Scientist: The target is MqsR, a bacterial motility and quorum-sensing regulator: MEKRTPHCSLERIRALVSAGRVSPTTASLRGALALGMDYPDMLQIINGLERRDFHKSMTCHGDYRVWQDVYRPLTGKGYVYLKLSVVDDVLIVSFKEL

The starting design is an antibody Fv: VH: QVQLQESGPGLVKPSETLSLTCTVSGFSLSSYHNHWVRQAPGKGLEWLGVILKDGSTYYNTPFTSRLTISVDTSKNQFSLKLSSVTAADTAVYYCARNVHGTYDHWGQGTLVTVSS VL: EIVLTQSPDFQSVTPKEKVTITCRASQSEHILIHWYQQKPDQSPKLLIKHIFTLASGIPSRFSGSGSGTDFTLTINSLEAEDAATYYCQQSLKSPFTFGQGTKLEIK

Predicted complex (target, then binder):
């Protein structure tokens, strides 16, 4: 399923990240590394997200009750495809060149 | 230059309280999560607990009744108190700064021996 | 609690050889693994952060890899100064645990 509104607010995402309640998937870490970014760079980009960066929200392939918010921010390395899932903590599902 | 240094008595009697202080320089304690880790002689590393940058504390399960971690940001110090010590608490005690899940700077370690 | 099990516990190695140390986690929920080197009577030193990334000042002969529950520290061409004990560490959830350690000695 897809929708045009974020499932989780940026306010909540930033609060969770500030509290250290965030983790990346291995795939997201590899994607960031391919762009010359490390994990702190990923967190900085997430903290700088704006509503205009939001693209869509979609359900998880393995669990349609879990929503994933897709952002496409412009970074110093170009546009990034950034997918976040928030159940309790922020999970960085994807981080790669758009 | 980021530095951490442990200080306190090297010898503590059984049943008494082990008390250590970590003095930091080159960073603000209110900007980082700060941990205590220990290592018994010839053994591996054991996480004791953390004081988060907001002052919240979390302790490893075996220590929840005996361990207190506190901070004095005005002195750039955070402290460990471990009550009711036994010989099993003999170890090198490290303080360490945590950045994004990693311990990027450690104190030099201080050996505490629990003996009568 | 997330248990980290390293293999081997001990290895005697020849300089210039490739050395592989493994760390297996008891759970697979997006674990971040970090690696530390500890020489006798010294504090641990961060080598690899967030599975893959070399810490500042660490030689490129060190590398990290892995996914799921299986993680690896590799020393591509061992030098005598690499004789030490190596620990993996997880930072996903409390208690923040270490592996039991892997001691490397030079033959």
């Amino acid at each position: 399923m897809e929708k045009r509104t974020p499932h989780c607010s940026l306010e909540r995402i930033r609060a969770l990240v500030s509290a250290g309640r965030v983790s990346p998937t291995t795939a997201s870490l590899r994607g960031a590394l391919a762009l010359g970014m490390d994990y702190p760079d990923m967190l900085q980009i997430i903290n700088g997200l704006e509503r205009r960066d939001f693209h869509k929200s979609m359900t998880c392939h393995g669990d349609y009750r879990v929503w994933q918010d897709v952002y496409r921010p412009l970074t110093g390395k170009g546009y990034v495809y950034l997918k976040l899932s928030v159940v309790d903590d922020v999970l960085i599902v994807s981080f790669k060149e758009l | 230059q980021v530095q951490l240094q442990e200080s306190g008595p090297g010898l503590v009697k059984p049943s008494e309280t082990l008390s250590l202080t970590c003095t930091v320089s080159g960073f603000s304690l209110s900007s980082y999560h700060n941990h205590w880790v220990r290592q018994a002689p010839g053994k591996g590393l054991e996480w004791l607990g953390v004081i988060l940058k907001d002052g919240s504390t979390y302790y490893n399960t075996p220590f929840t009744s005996r361990l207190t971690i506190s901070v004095d940001t005005s002195k750039n110090q955070f402290s460990l108190k471990l009550s009711s010590v036994t010989a099993a608490d003999t170890a090198v005690y490290y303080c360490a700064r945590n950045v994004h899940g990693t311990y990027d700077h450690w104190g030099q370690g201080t050996l505490v021996t629990v003996s009568s | 609690e997330i248990v980290l099990t390293q293999s081997p516990d001990f290895q005697s190695v020849t300089p210039k050889e490739k050395v592989t140390i493994t760390c297996r986690a008891s759970q697979s929920e997006h674990i971040l693994i970090h690696w530390y080197q500890q020489k006798p009577d010294q504090s641990p030193k961060l080598l690899i952060k967030h599975i893959f990334t070399l810490a500042s000042g660490i030689p490129s002969r060190f590398s990290g890899s892995g996914s799921g529950t299986d993680f690896t520290l590799t020393i591509n061409s061992l030098e005598a100064e690499d004789a030490a004990t190596y620990y993996c560490q997880q930072s996903l959830k409390s208690p923040f645990t270490f592996g039991q350690g892997t001691k490397l000695e030079i033959k």

How does it sit?

Colleague: Mostly on its light chain, LC, with help from the heavy chain, HC, each numbered sequentially. LC H30 lies against target T25 and L91, LC L32 against target P24, and LC H50 against target Y39. LC F52 covers the target's helical T26, L29 and R30, while framework LC S67 also meets target T26. HC H100 rests on target P40 and L43. All structures and binding effects here are computed judgments, not measurements.

Scientist: What does HC T102A with LC H30Y/S91N do?

Colleague: Predicted affinity is much lower than at the start, and no reliable pose emerges. Of these positions, only LC H30 in CDR-L1 had steady contacts, with target T25 and L91. Tyrosine may be too bulky there, though the other replacements could contribute.

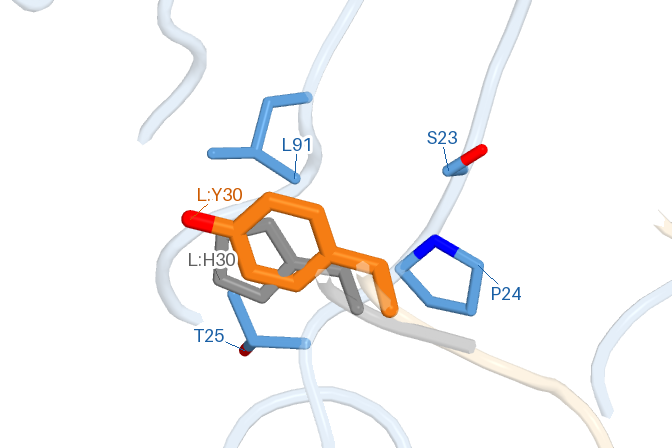
LC H30Y beside target S23, P24, T25 and L91, with the old side chain gray, the new one orange and the target blue. Only one of the repeated predictions is pictured each time, with dashes for its possible hydrogen bonds; the text counts only contacts that most of the models share.

Scientist: And LC H30Y/L32Y/I51F?

Colleague: This design has far lower predicted affinity and cannot be placed with confidence. LC H30 and L32 lay along target T25 and P24, while LC I51 grazed target T26 and L29. Enlarging all three may crowd that stretch.

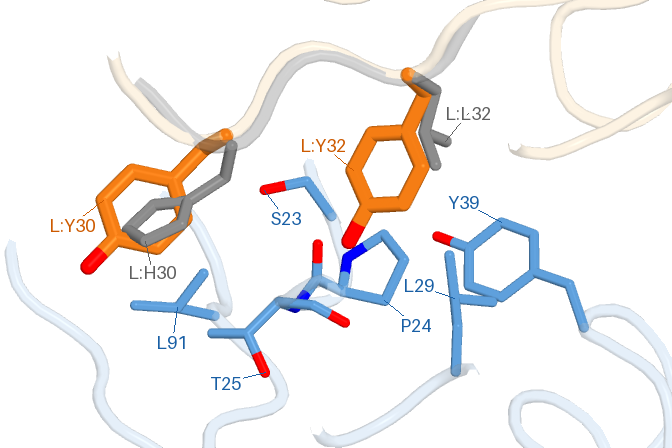
LC H30Y/L32Y laid onto the earlier pose, near target P24, T25, Y39 and L91.

Scientist: What about LC H50M/F52W, in CDR-L2?

Colleague: Predicted affinity falls sharply, leaving the pose uncertain. Methionine removes the ring that met target Y39, and tryptophan needs more room than phenylalanine against target T26, L29 and R30. Either could spoil the fit.

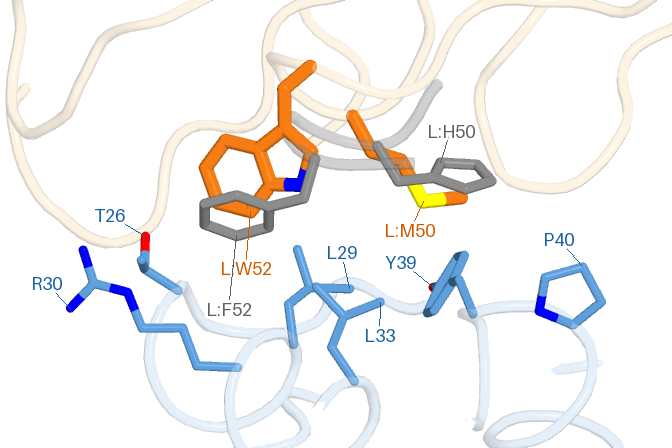
LC H50M/F52W with target T26, L29, R30 and Y39.

Scientist: How does LC I51T/F52I fare?

Colleague: It comes out much lower in predicted affinity, with no dependable placement. LC I51 only brushed the helix that LC F52 covered. Trading a flat ring for branched isoleucine may cost packing, but I cannot separate that from adding the polar threonine.

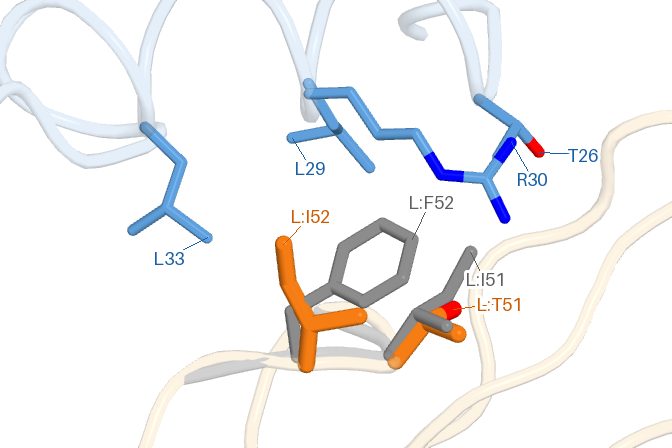
LC I51T/F52I overlaid on the earlier pose, beside target T26, L29, R30 and L33.

Scientist: Suppose the replacements are LC H30Q/L32E/F52W.

Colleague: Then predicted affinity is far lower, and the new contacts are unresolved. Glutamate brings a charge where leucine met the nonpolar ring of target P24, plausibly a penalty. The side chains facing target T25 and L29 change too, so the cause stays open.

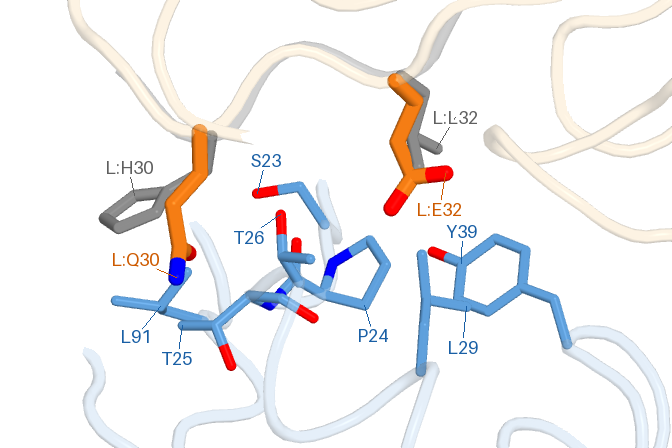
LC H30Q/L32E on the earlier pose, near target P24, T25, Y39 and L91.

Scientist: What happens with LC L32Q/I51L/L92V?

Colleague: There is a large drop in predicted affinity, without a trustworthy pose. LC I51 had only glancing contact, as did LC L92 with target S23, and both stay hydrophobic. That makes polar glutamine facing target P24 the likelier culprit.

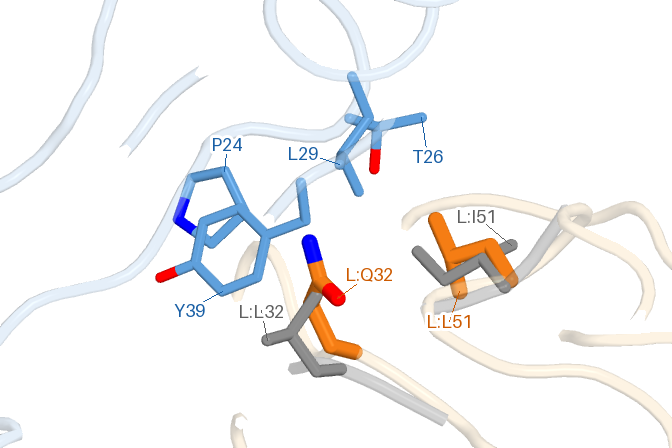
LC L32Q/I51L superimposed on the earlier pose, with target P24, T26, L29 and Y39.

Scientist: And HC L29V with LC S94N?

Colleague: Predicted affinity is higher, so this becomes the running best and both replacements carry forward. Neither position, in CDR-H1 and CDR-L3 respectively, touches the target steadily before or after. Elsewhere, LC F52 now also reaches target L33, a suitable hydrophobic partner for its ring. A subtle shift in seating could explain the gain, but neither replacement can be credited alone.

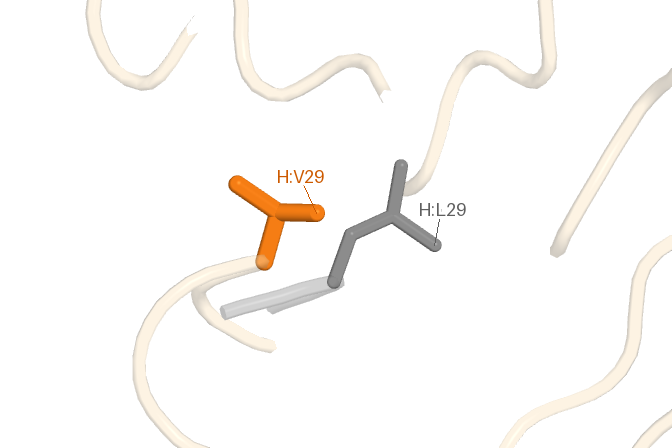
HC L29V, with no target residue near enough to draw.

Scientist: On that background, what does LC F52M/L92I give?

Colleague: Much lower predicted affinity than the running best, and an unsettled pose. LC F52 spanned target T26, L29, R30 and L33. Flexible methionine may not reproduce that broad, rigid face, although the replacement at LC 92, beside target S23, could also matter.

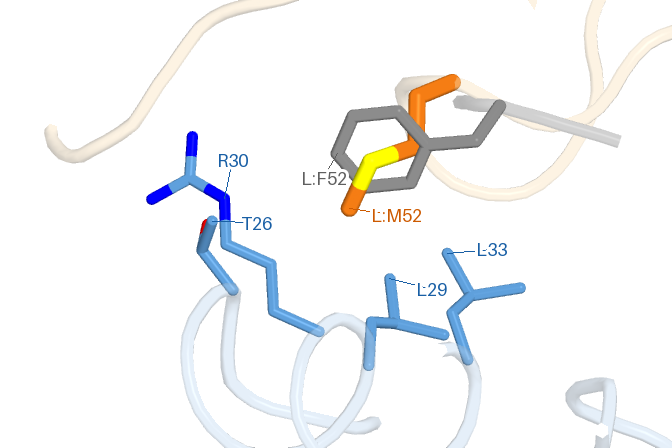
LC F52M with target T26, L29, R30 and L33.

Scientist: How about HC L52T/H100Y?

Colleague: Predicted affinity is about the same, so the running best stands. HC 52 has no steady contact either way. In CDR-H3, HC H100 meets target Y39, P40 and L43 in the running best, and tyrosine keeps P40 and L43. Another ring seems acceptable here.

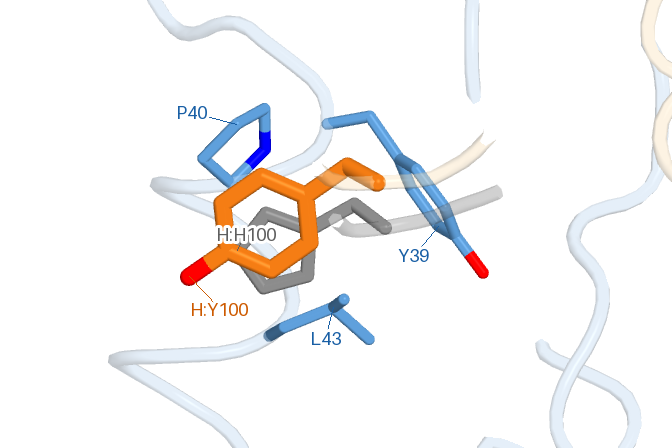
HC H100Y beside target Y39, P40 and L43.

Scientist: What comes of HC G101N with LC H30Y/F96Y?

Colleague: Predicted affinity drops steeply, and the Fv finds no convincing position. HC G101 and LC F96 had no stable contacts, whereas LC H30 touched target T25 and L91. Suspicion again falls on LC H30Y, though losing glycine could also strain CDR-H3.

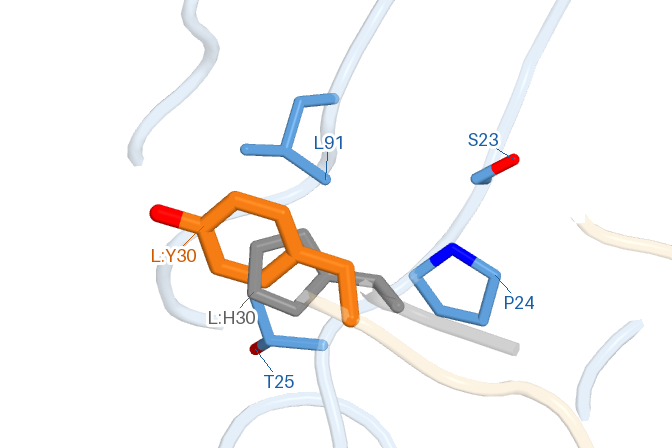
LC H30Y near target S23, P24, T25 and L91.

Scientist: And HC H100R with LC T53I?

Colleague: That design is far lower in predicted affinity, its pose too doubtful to read. Long, charged arginine may suit target Y39, P40 and L43 poorly, since they offer largely nonpolar surfaces. LC T53 only skimmed target L33, and isoleucine's own effect is unknown.

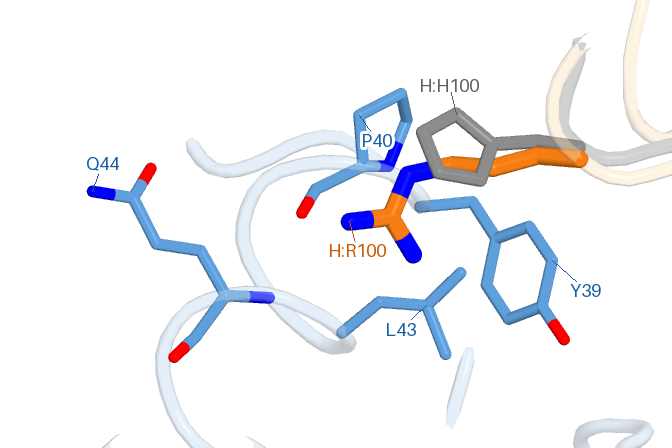
HC H100R laid onto the earlier pose, near target Y39, P40, L43 and Q44.

Scientist: Where does LC H50L/F52E/L92Y land?

Colleague: Far below the running best in predicted affinity, with no secure placement. It removes the rings facing target Y39 and P40 and the helix around target L29. Glutamate might pair with target R30, but burying its charge beside leucines is probably costly. Tyrosine also adds bulk near target S23.

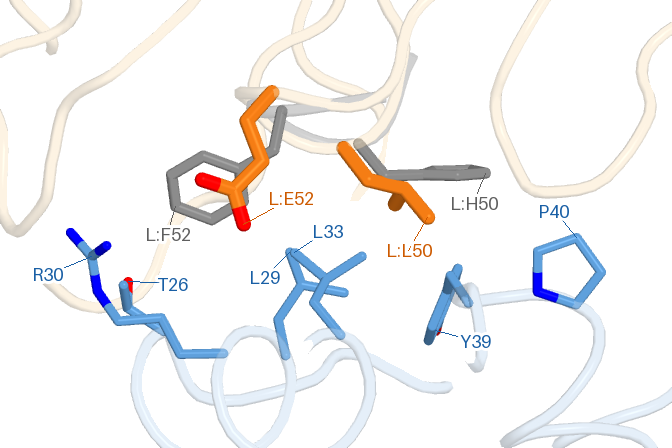
LC H50L/F52E on the earlier pose, with target L29, R30, L33, Y39 and P40.

Scientist: What about HC H100A with LC H30R/F52S?

Colleague: Predicted affinity is much lower, and no clear pose forms. Alanine and serine are probably too short to cover the patches around target P40 and L29, respectively, while arginine brings charge toward target L91.

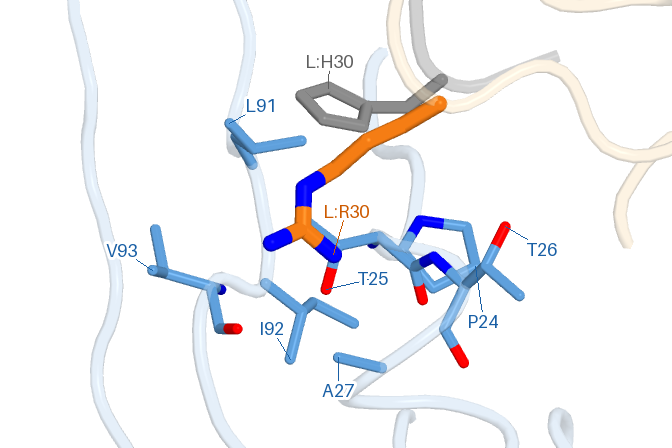
LC H30R overlaid on the earlier pose, near target P24, T25, L91 and V93.

Scientist: How does HC H100V with LC I51Y compare?

Colleague: Its predicted affinity is lower. Where LC I51 grazed the target, tyrosine packs against target P24, T26 and L29 and hydrogen-bonds to the P24 backbone. The LC H30 backbone also gains a hydrogen bond to target S23. However, HC V100 keeps only target Y39, losing P40 and L43. That loss may outweigh the added contacts.

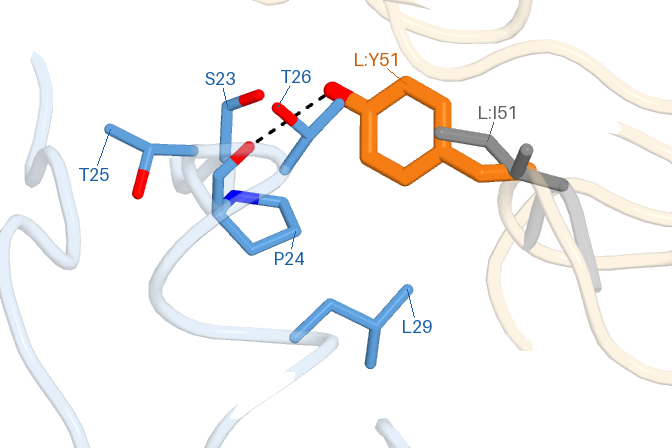
LC I51Y with target S23, P24, T25, T26 and L29.

Scientist: What does HC H33F with LC H30P/F52L do?

Colleague: It lowers predicted affinity greatly and leaves the pose in doubt. HC H33, in CDR-H1, hydrogen-bonded to the backbone of target S18, which phenylalanine's side chain cannot do. Proline may distort the loop by target T25, and leucine offers no flat face to the helix around target L29. Any of these might contribute.

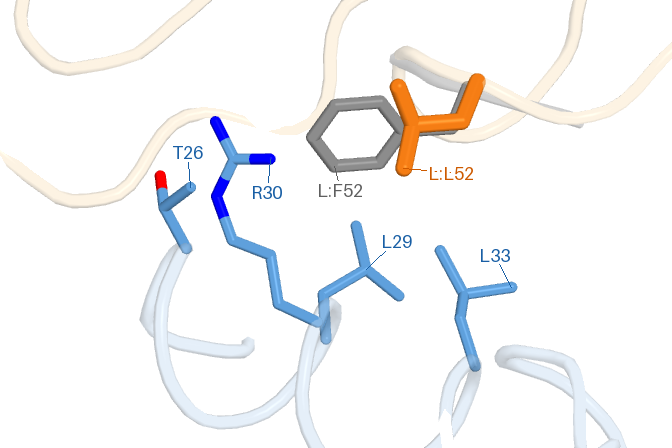
LC F52L superimposed on the earlier pose, beside target T26, L29, R30 and L33.

Scientist: And HC H33F/Y103F with LC P95L?

Colleague: Predicted affinity is much higher, making this the running best. HC F33 exchanges the hydrogen bond to target S18 for packing on target A19 and G20, small residues that a ring can approach closely. HC 103 and LC 95 have no steady contacts before or after, but LC N94 gains a hydrogen bond to the backbone of target A19, perhaps because removing the neighbouring proline frees its loop. No replacement is isolated, but HC H33F evidently can be accommodated, which points toward the LC replacements in the previous design's drop.

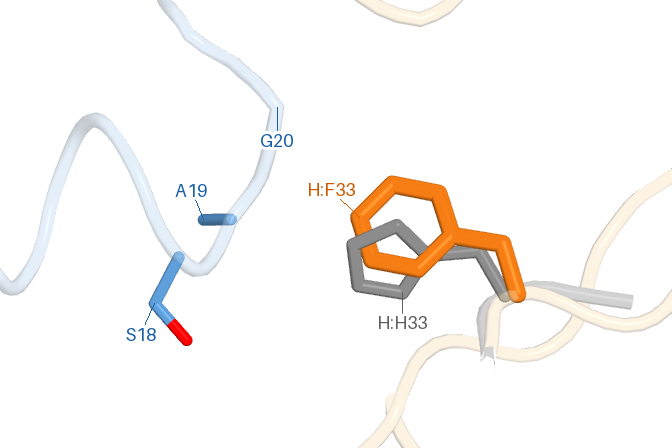
HC H33F beside target S18, A19 and G20.

Scientist: Which design is best overall?

Colleague: The one carrying HC L29V/H33F/Y103F and LC S94N/P95L, with a confidently modelled interface and far higher predicted affinity than the start: VH: QVQLQESGPGLVKPSETLSLTCTVSGFSVSSYFNHWVRQAPGKGLEWLGVILKDGSTYYNTPFTSRLTISVDTSKNQFSLKLSSVTAADTAVYYCARNVHGTFDHWGQGTLVTVSS VL: EIVLTQSPDFQSVTPKEKVTITCRASQSEHILIHWYQQKPDQSPKLLIKHIFTLASGIPSRFSGSGSGTDFTLTINSLEAEDAATYYCQQSLKNLFTFGQGTKLEIK

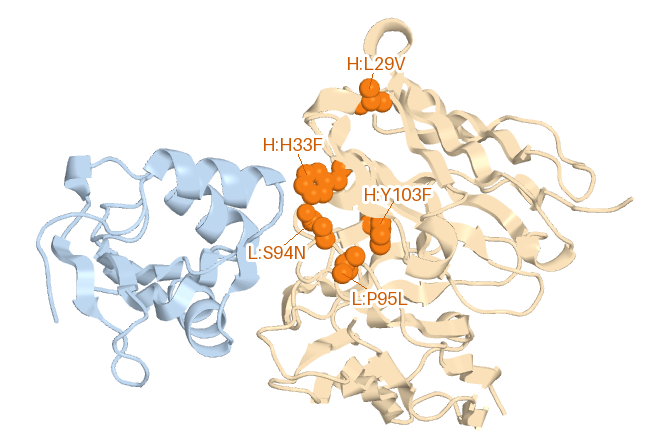
The whole final complex, with the target pale blue, the binder pale orange and side chains that differ from the start as orange spheres.

Scientist: So what does this target want from a binder?

Colleague: The predictions favor rings and hydrophobic side chains of fitting size. They favor keeping LC F52 on target L29, R30 and L33, LC H50 on target Y39 and P40, LC H30 on target T25 and L91, and nonpolar LC L32 on target P24 and Y39, with small LC S67 beside target T26. At HC 100, histidine or tyrosine covers target P40 and L43. The best design adds a nonpolar ring at HC 33 over target A19 and G20, and a hydrogen bond from LC N94 to that backbone.

They disfavor designs that replace LC H30, L32, H50 or F52, even conservatively, or put a small or charged side chain at HC 100. Those replacements always came with others, so each warning is an inference. The predicted gains come from leaving that core intact and changing the loops around it.